# Interface edits in a nanobody modelled against glycosyltransferase family protein 64 C3

The target is glycosyltransferase family protein 64 C3 from *Arabidopsis thaliana*.

Target sequence: DPDPCDATNQREFQKLRSDQITVLINGYSEYRIPLLQTIVASYSSSSIVSSILVLWGNPSTPDQLLDQLYQNLTQYSPGSASISLIQQSSSSLNARFLPRSSVDTRAVLICDDDVEIDQRSLEFAFSVWKSNPDRLVGTFVRSHGFDLQGKEWIYTVHPDKYSIVLTKFMMMKQDYLFEYSCKGGVEMEEMRMIVDQMRNCEDILMNFVAADRLRAGPIMVGAERVRDWGDARNEEVEERVRDVGLSSRRVEHRKRRGNCIREFHRVMGKMPLMYSYGKVVNSVGEQGLCRKAGKLVFCDRD

Starting nanobody, numbered sequentially along the chain: QVQLQESGGGLVQPGGSLRLSCAASGFTFSDYWMAWVRQAPGEGREWVSDISGSGGYTYYADSVKGRFTIARDNVKNTLYLLMDSLKSDDTAVYYCARELYYDSSGEGYFDYWGQGTQVTVSS

Modelled complex:
Amino acid sequence: DPDPCDATNQREFQKLRSDQITVLINGYSEYRIPLLQTIVASYSSSSIVSSILVLWGNPSTPDQLLDQLYQNLTQYSPGSASISLIQQSSSSLNARFLPRSSVDTRAVLICDDDVEIDQRSLEFAFSVWKSNPDRLVGTFVRSHGFDLQGKEWIYTVHPDKYSIVLTKFMMMKQDYLFEYSCKGGVEMEEMRMIVDQMRNCEDILMNFVAADRLRAGPIMVGAERVRDWGDARNEEVEERVRDVGLSSRRVEHRKRRGNCIREFHRVMGKMPLMYSYGKVVNSVGEQGLCRKAGKLVFCDRD
Amino acid sequence: QVQLQESGGGLVQPGGSLRLSCAASGFTFSDYWMAWVRQAPGEGREWVSDISGSGGYTYYADSVKGRFTIARDNVKNTLYLLMDSLKSDDTAVYYCARELYYDSSGEGYFDYWGQGTQVTVSS
């Protein structure tokens, strides 16, 4: 049972694989196991995925069910990626960011068990990350903001800027696992305790860690196809609890995440989050519309 | 085995008060947010309130804010809902639920539920 913070287990960046990624995907709900199996099969078929670690966070799940899940994951995922099922020792959200000696790639993809993007978009995100290896790269973004009336930091969405990448799809340098879990002394210890207390906001804290280290915001990438079963607003979501009164919780949810931002700011004594602008998309030839010979065509096309 | 058992429901007149209780076992109670969710006849389930593991943060649906108070006793592993100024609209089965914080949209959902306790507000 190795100490995840034993620095002798950390490999030099230059010795880690540069051509592939390791996928870390959380699982908790037995209800979502079919989705989890589908997502793992999809990502395992990509040549850029070296391995997939399924991090199982529900300590109440029977061992027999986990054995069956592992069998299904390995049997129905035809790619060359190695697949592991790891039953976590605690239900702490911080555990998803523990460094693991089995991660032998420079990049890790942090993702949830209810969001899938297509293979070409996954590969594009990796290309963007390779050009920006110190940045968080993802497809779902949010913002911090300052509410002048209340004189406090808030969690929000802006139409033209962002500062926070969500764990729905978050690609990052594997070093950030060690930074989050093992460094930062008493300040990081207190902030990890806030995550545990709120049972929320580990994604926000990772964004704080990355922004503080790099002094730069994250990068949003576009995806060609996104399947997001976890957002109750999507018509594909048919959970009975989510059909009832969910709109009444959204304001309170934003307040809860805003509380995390304020607490992290208080503990660090500064606001390291920085805004980024624009979305990187895999399209070169679409540069607005120009009128040529009486027809509207994309500009800069022959 | 996670178990949640509600009690304290009953018949009450408009303007009256009730206190609901939910006994929890089979997990470390103080580690989890807990919620009350209600379901009126013929309606879907409606979130009422939730409370952090320590009790330091509480949130309420607009329909009950100012009238209901959520509380917990981590020594007795018991969740409470104190309901004042009850209205006929509050008539429902009230469920105790353990809130799962995991959700790719950042919204919580509930992984374990009690059997419910009936509250009827009727003149």
């Amino acid at each position: 049972d190795p100490d995840p913070c034993d620095a002798t287990n950390q490999r030099e960046f230059q010795k880690l694989r540069s051509d592939q990624i390791t996928v870390l995907i959380n699982g908790y709900s037995e209800y979502r196991i079919p989705l989890l199996q589908t997502i793992v099969a999809s990502y395992s078929s990509s040549s850029i995925v070296s391995s997939i670690l399924v991090l199982w966070g529900n300590p109440s799940t029977p061992d027999q069910l986990l054995d069956q899940l592992y069998q299904n994951l390995t049997q129905y995922s035809p790619g060359s990626a190695s697949i592991s099922l790891i039953q976590q020792s605690s239900s702490s959200l911080n555990a998803r960011f523990l460094p693991r000696s089995s991660v032998d790639t420079r990049a890790v993809l942090i993702c949830d068990d209810d969001v899938e993007i297509d293979q070409r978009s996954l590969e594009f995100a990796f290309s963007v990350w390779k050009s920006n290896p110190d940045r968080l790269v993802g497809t779902f973004v949010r913002s911090h903001g300052f509410d002048l009336q209340g004189k406090e930091w808030i969690y929000t969405v802006h139409p033209d800027k962002y500062s926070i990448v969500l764990t729905k799809f978050m690609m990052m340098k594997q070093d950030y696992l060690f930074e989050y879990s093992c460094k930062g002394g008493v300040e990081m210890e207190e902030m990890r305790m806030i995550v545990d207390q709120m049972r929320n906001c580990e994604d926000i804290l990772m964004n704080f860690v990355a922004a503080d280290r790099l002094r730069a915001g994250p990068i949003m990438v576009g995806a060609e196809r996104v399947r997001d079963w976890g957002d109750a607003r999507n018509e594909e979501v048919e959970e009975r609890v989510r059909d009832v009164g969910l709109s009444s919780r959204r304001v309170e949810h934003r307040k809860r995440r805003g509380n995390c931002i304020r607490e992290f700011h208080r503990v660090m004594g500064k606001m390291p989050l920085m805004y980024s602008y624009g979305k990187v998309v895999n399209s070169v030839g679409e540069q607005g519309l120009c009128r040529k010979a009486g027809k509207l065509v994309f500009c800069d096309r022959d | 085995q996670v178990q949640l058992q509600e009690s304290g429901g009953g018949l009450v007149q408009p303007g009256g008060s009730l206190r609901l209780s939910c006994a929890a076992s089979g997990f470390t109670f103080s580690d989890y947010w807990m919620a009350w969710v209600r379901q009126a006849p013929g309606e879907g389930r409606e979130w009422v309130s939730d409370i952090s593991g320590s009790g330091g943060y509480t949130y309420y649906a607009d329909s009950v804010k100012g009238r209901f108070t959520i509380a917990r006793d981590n020594v007795k592993n018991t969740l409470y809902l104190l309901m004042d100024s009850l209205k006929s609209d509050d008539t429902a089965v009230y469920y105790c639920a353990r809130e799962l914080y995991y959700d790719s949209s950042g919204e919580g959902y509930f992984d374990y539920w009690g059997q419910g306790t009936q509250v009827t507000v009727s003149s």

Every structure and binding outcome described here is a computational prediction, with no measurement behind it.

## The contact around target Arg249 and Arg256

The first candidate carries A35S in CDR1, where Ala35 has no steady contact with the target. Predicted affinity rises, and the candidate becomes the parent, the design on which further edits are made. Ser35 only grazes target Arg249, while binder Asp50 and Tyr59 gain packing against target Glu252 and Lys255, respectively. The benefit may therefore be indirect, arising from small adjustments of neighbouring side chains.

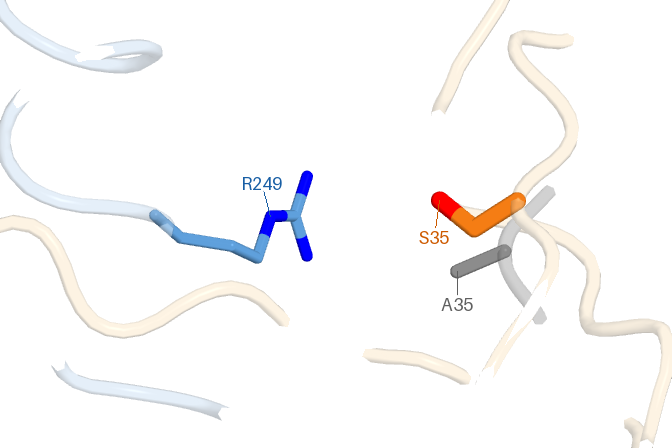
A35S is shown beside target Arg249, with the old side chain in gray, the new one in orange and target residues in blue. These views use one predicted model apiece and draw its polar contacts as dashes; the text goes by what most predictions agree on, which may be fewer bonds.

D50E lengthens a CDR2 aspartate that forms salt bridges with target Arg249 and Arg256 and lies against the like-charged Glu252. Predicted affinity falls, so Asp50 stays. Glu50 preserves the bridges, but binder Trp47 loses a backbone hydrogen bond to target Ser248. The extra methylene plausibly disturbs the local fit even though the charge is unchanged.

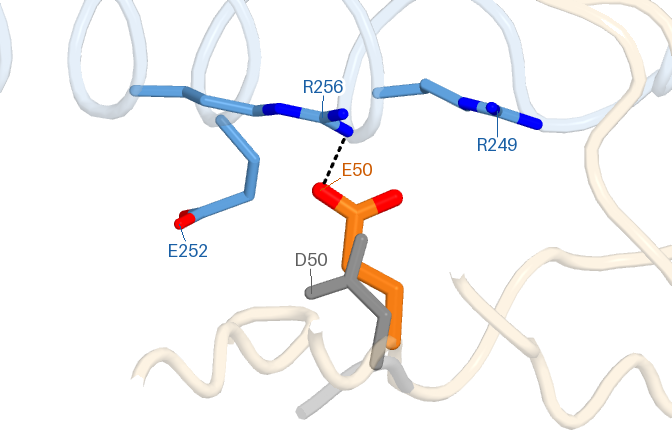
D50E is shown with target Arg249, Glu252 and Arg256.

In CDR3, Y102H replaces a tyrosine that hydrogen-bonds to target Arg249 and Glu252 and rests against Arg249, His253 and Arg256. The edit is predicted to be neutral and is not kept. His102 still meets target His253 and Arg256 and adds a main-chain hydrogen bond with Arg199, which may offset the lost interactions.

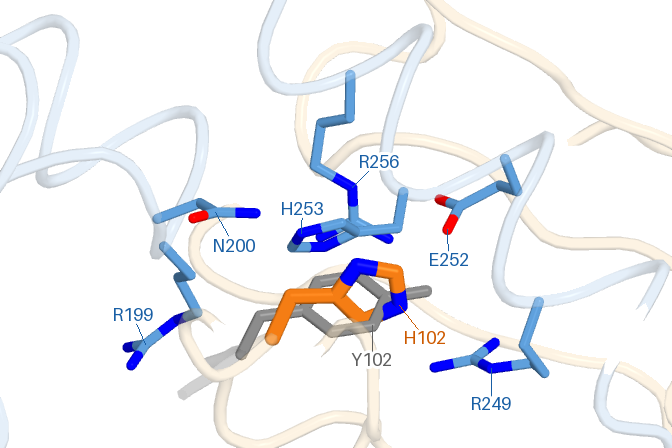
Y102H is shown among target Arg199, Arg249, Glu252, His253 and Arg256.

## The CDR2 flank and the CDR3 stem

Y57E puts an acid in place of a CDR2 ring lying against target Met198 and Asn259. This candidate is inferior by the score and is discarded. Glu57 hydrogen-bonds to target Asn259 but gives up Met198, and binder Trp33 and Trp47 also lose contacts, despite gains elsewhere. A carboxylate is probably a poor substitute for an aromatic face beside a nonpolar methionine.

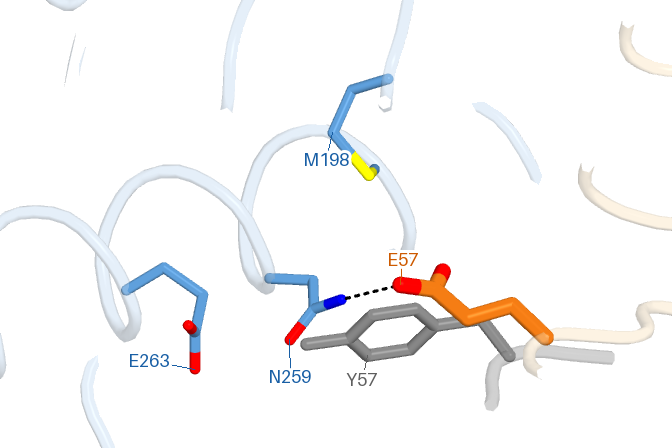
Y57E is shown with target Met198, Asn259 and Glu263.

G108Y adds a large side chain where the CDR3 glycine only brushes target Arg249. Predicted affinity is essentially unchanged, and Gly108 remains. In a shifted pose, Tyr108 lies against target Arg32 and Arg233 and hydrogen-bonds to Arg233 and the Gly230 backbone. Binder Asp31, Trp47 and Tyr59 lose contacts, so the shift appears to trade one set of interactions for another.

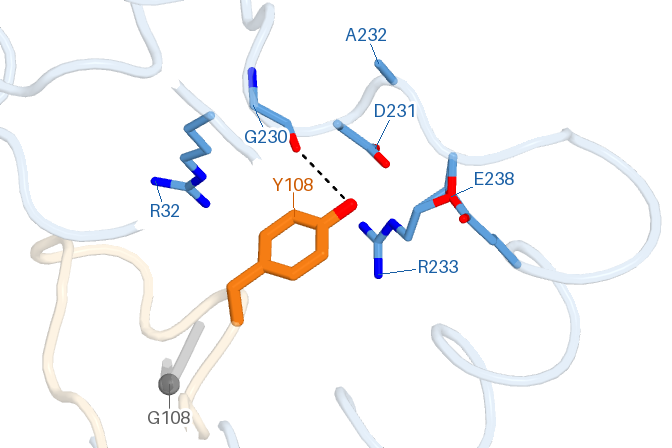
G108Y is shown near target Arg32, Gly230 and Arg233, with the old binder laid onto the new pose.

L100T alters a CDR3 leucine that contacts target Tyr28 and makes a backbone hydrogen bond to Arg199. The candidate is level with the parent by the score and is set aside. The pose shifts, and Thr100 retains target Tyr28 without the hydrogen bond. New contacts between binder Tyr32 and target Tyr28 may compensate.

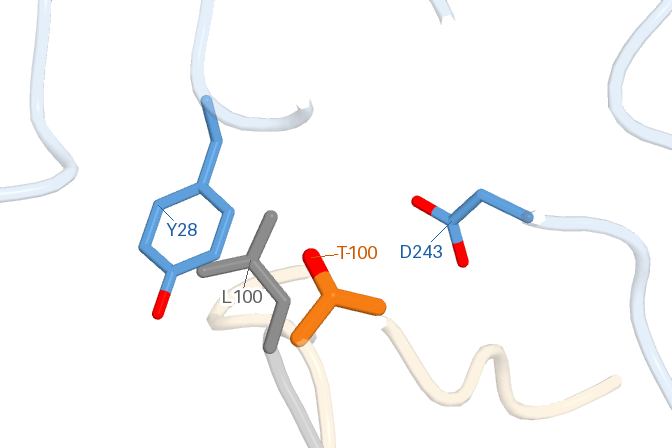
L100T is shown near target Tyr28 and Asp243, with the old binder superimposed on the new pose.

## The CDR3 tip

The next candidate combines Y32H in CDR1 with D103G, S105D and G106S in CDR3. In the parent, Tyr32 lies against target Arg199, and Asp103 pairs with target Arg32 while sitting near the like-charged Asp114. Binder Ser105 hydrogen-bonds to target Lys168, and Gly106 skims target His253. Predicted affinity is slightly higher, and all four edits are carried forward.

Asp105 now forms salt bridges with target Arg142 and Arg257, hydrogen-bonds to Tyr155 and His253, and nestles against Tyr155 and Leu166. Binder Ser106 makes a backbone hydrogen bond to target His253, while His32 and Gly103 have only marginal contact with the target. Removing a negative charge near an acid and placing one between arginines is a plausible source of the gain, although no edit is isolated.

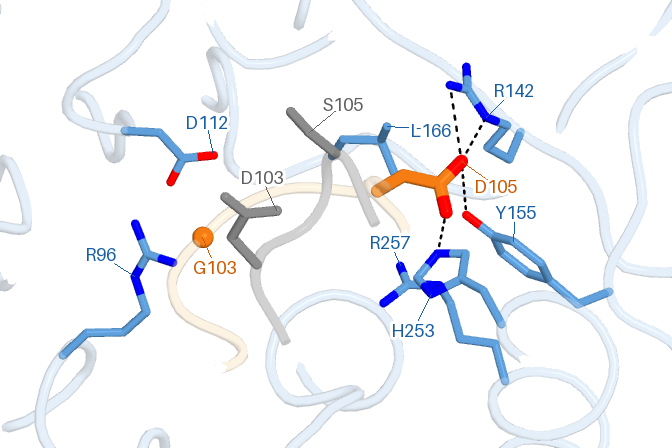
S105D and D103G are shown with target Asp112, Arg142, Tyr155, Leu166, His253 and Arg257.

S104G removes the side chain of a serine that makes a backbone hydrogen bond to target Asp112. The predicted effect is neutral, leaving the parent in place. Gly104 makes backbone hydrogen bonds to target Thr167 and Arg257 instead, apparently an even exchange of partners.

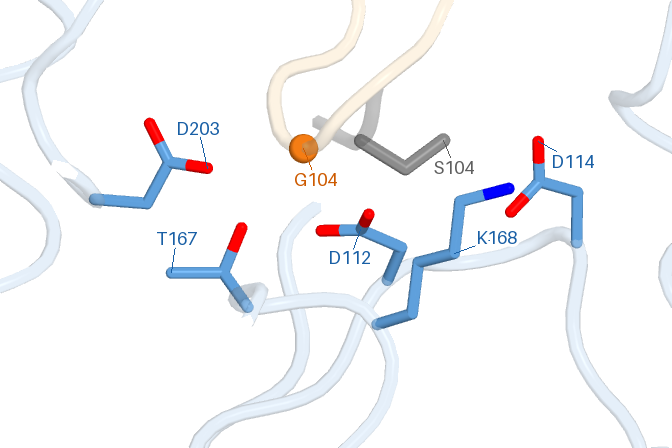
S104G is shown with target Asp112, Asp114, Thr167, Lys168 and Asp203.

Another candidate joins S104G to Y59F and S106K. Beforehand, Tyr59 in CDR2 lies along target Glu252, Lys255 and Arg256 and hydrogen-bonds to Asn259, while binder Ser104 and Ser106 make backbone hydrogen bonds to target Asp112 and His253, respectively. The combination is superior by the score and becomes the parent.

Lys106 forms salt bridges with target Asp112, Asp113 and Asp114, although it also approaches the like-charged Arg32. Phe59 rests on target Lys255, Arg256 and Asn259, and the Gly104 backbone bonds to target Glu202 and Arg257. Because S104G alone is neutral, matching a lysine to the acidic cluster is an attractive explanation, but its effect cannot be separated from Y59F or from added flexibility at the glycine.

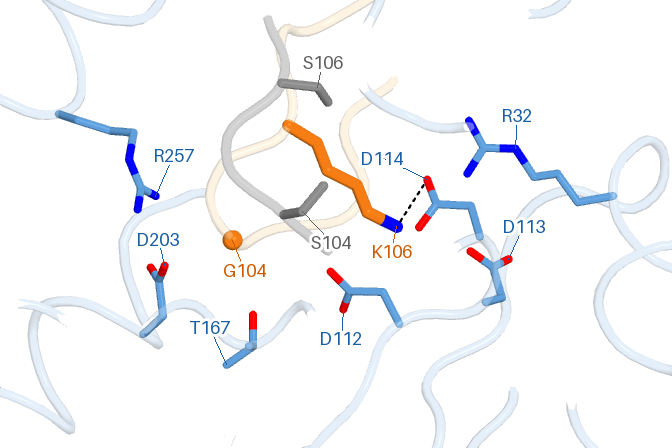
S104G and S106K are shown with target Arg32, Asp112, Asp113, Asp114 and Arg257.

## Aromatic positions and their neighbours across the loops

Y102E changes a tyrosine that, in the current parent, sits against target Tyr28, Ser29 and Arg32. Predicted affinity holds steady, and the edit is not adopted. Glu102 keeps target Tyr28 and pairs with Arg32, but comes close to Asp113, while binder Lys106 loses its bridge to target Asp112. The electrostatic gains and costs may cancel.

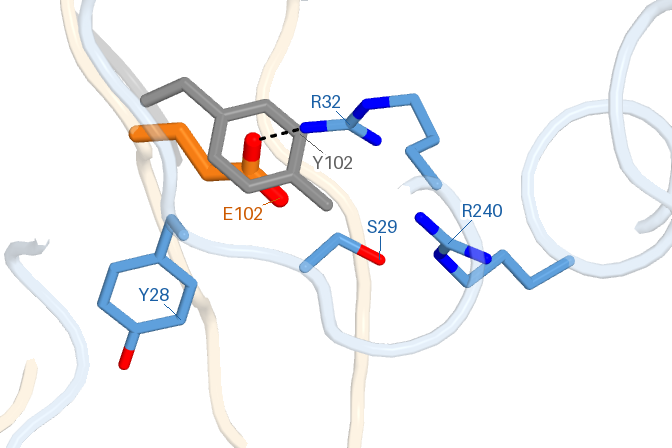
Y102E is shown with target Tyr28, Ser29, Arg32 and Arg240.

H32Y, Y101L and Y112H are tested together. Binder Tyr101 leans on target Arg199, whereas binder His32 and Tyr112 have no consistent target contact. The set is predicted to be neutral and is dropped. Leu101 touches target Arg199 and Arg256, and the other two positions remain unengaged, which suggests that a nonaromatic hydrophobic side chain can serve at position 101.

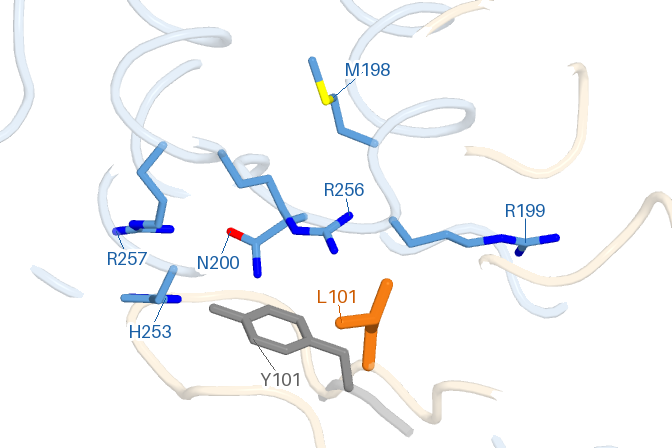
Y101L is shown among target Met198, Arg199, Asn200, His253, Arg256 and Arg257.

F59D exchanges the CDR2 ring covering target Lys255, Arg256 and Asn259 for a short acid. The edit is expected to hurt binding, and Phe59 is retained. Asp59 forms a salt bridge with target Lys255, but binder Asp62 loses its own bridge to that lysine, and the new carboxylate lies against target Glu252. The likely cost is lost ring packing together with charge repulsion, in return for a salt bridge that merely changes hands.

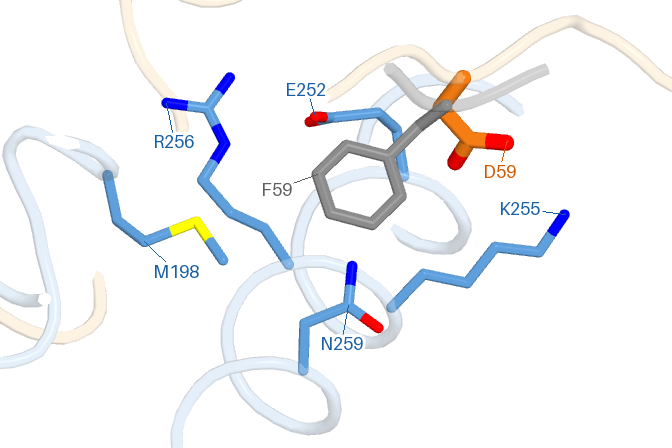
F59D is shown with target Met198, Glu252, Lys255, Arg256 and Asn259.

Y101F and F110Y remove a hydroxyl from the CDR3 ring beside target Arg199 and add one to the ring beside target Val244. Predicted affinity rises slightly, and both edits enter the parent. Phe101 stays on target Arg199, while Tyr110 makes only glancing contact with target Asp243 and Val244. Elsewhere, binder Gly104 gains a backbone hydrogen bond to target Asn200, and binder Glu107 meets target Arg249. The neutral candidate containing Y101L shows those same gains, so the contacts do not clearly explain this result.

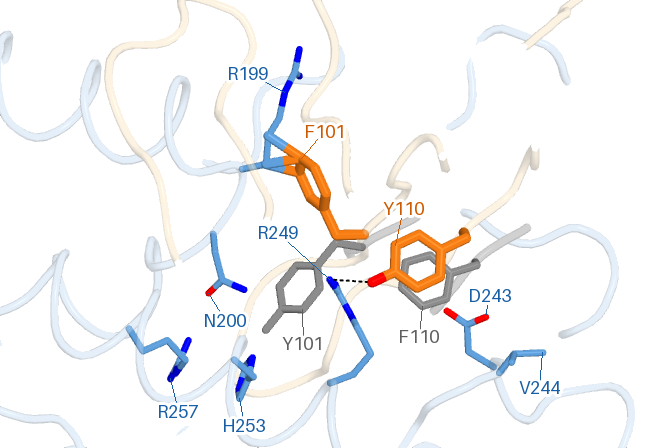
Y101F and F110Y are shown with target Arg199, Asn200, Asp243, Val244 and Arg249.

W33Y is paired with Y110Q. Trp33 in CDR1 hydrogen-bonds to the backbone of target Gln197 and lies against Met198, Arg199 and Arg256, whereas binder Tyr110 is only just within reach of target Asp243 and Val244. Predicted affinity is far lower, and neither edit is kept.

The pose shifts. Tyr33 bonds to the backbone of target Gln197 and Met198 and retains packing with Met198 and Arg199, but loses Arg256. Gln110 lightly contacts target Arg242, Leu246 and Arg249, and binder Trp47 loses its hydrogen bond to target Ser248. The broad indole may be needed to hold the pose, although Y110Q could share the responsibility.

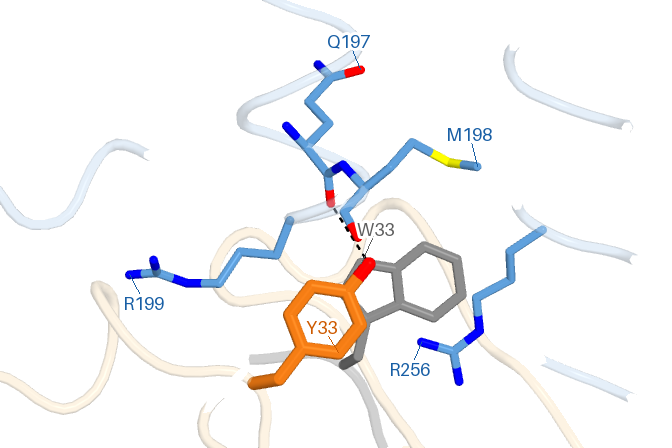
W33Y is shown with target Gln197, Met198, Arg199 and Arg256.

S52N enlarges a CDR2 serine at the fringe of target Gln197. Predicted affinity is about the same, and the parent stands. Asn52 is equally peripheral, which probably explains why the edit matters so little.

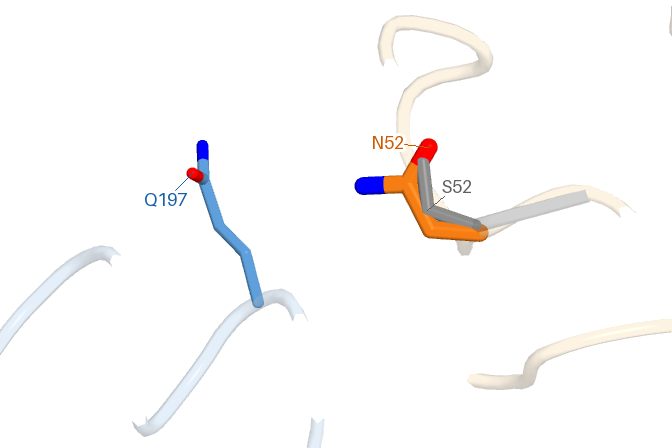
S52N is shown beside target Gln197.

## The interface as a whole

The best design overall is the parent established by Y101F and F110Y, and its predicted affinity is far higher than that of the starting nanobody. Relative to the start, it carries Y32H, A35S, Y59F, Y101F, D103G, S104G, S105D, G106K and F110Y, and its interface is modelled with confidence.

Final sequence: QVQLQESGGGLVQPGGSLRLSCAASGFTFSDHWMSWVRQAPGEGREWVSDISGSGGYTFYADSVKGRFTIARDNVKNTLYLLMDSLKSDDTAVYYCARELFYGGDKEGYYDYWGQGTQVTVSS

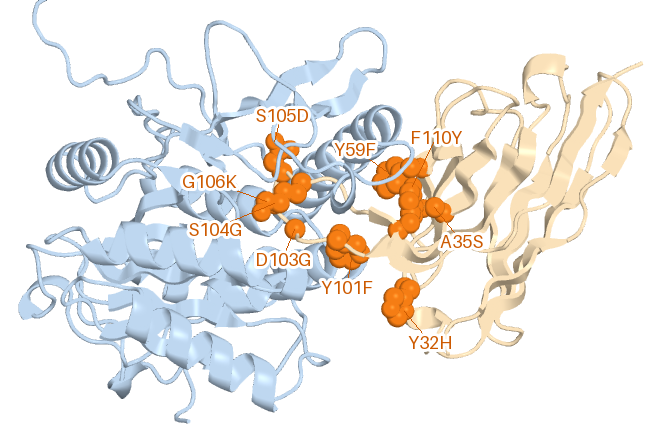
The whole final complex is shown with the target in pale blue, the binder in pale orange and the side chains that differ from the start as orange spheres.

The predictions favor a binder that lays aromatic side chains over target Met198, Arg199 and the helix bearing Lys255 and Arg256. Binder Trp33, Tyr57 and Phe59 provide this surface, with Phe101 and framework Trp47 alongside. Acids at binder positions 50 and 99 pair with target Arg256, with aspartate preferred over glutamate at 50, and serine is preferred over alanine at 35.

At the CDR3 tip, they favor glycines at 103 and 104 followed by complementary charges: Asp105 between target Arg142 and Arg257, and Lys106 against target Asp112 and Asp114. Support for this arrangement comes from grouped edits. Binder positions 52, 100, 102 and 108 tolerate the alternatives tried, without predicted gain.

The predictions argue against replacing the rings at binder positions 57 and 59 with acids, even where a hydrogen bond or salt bridge results, and most strongly against combining a smaller ring at 33 with glutamine at 110.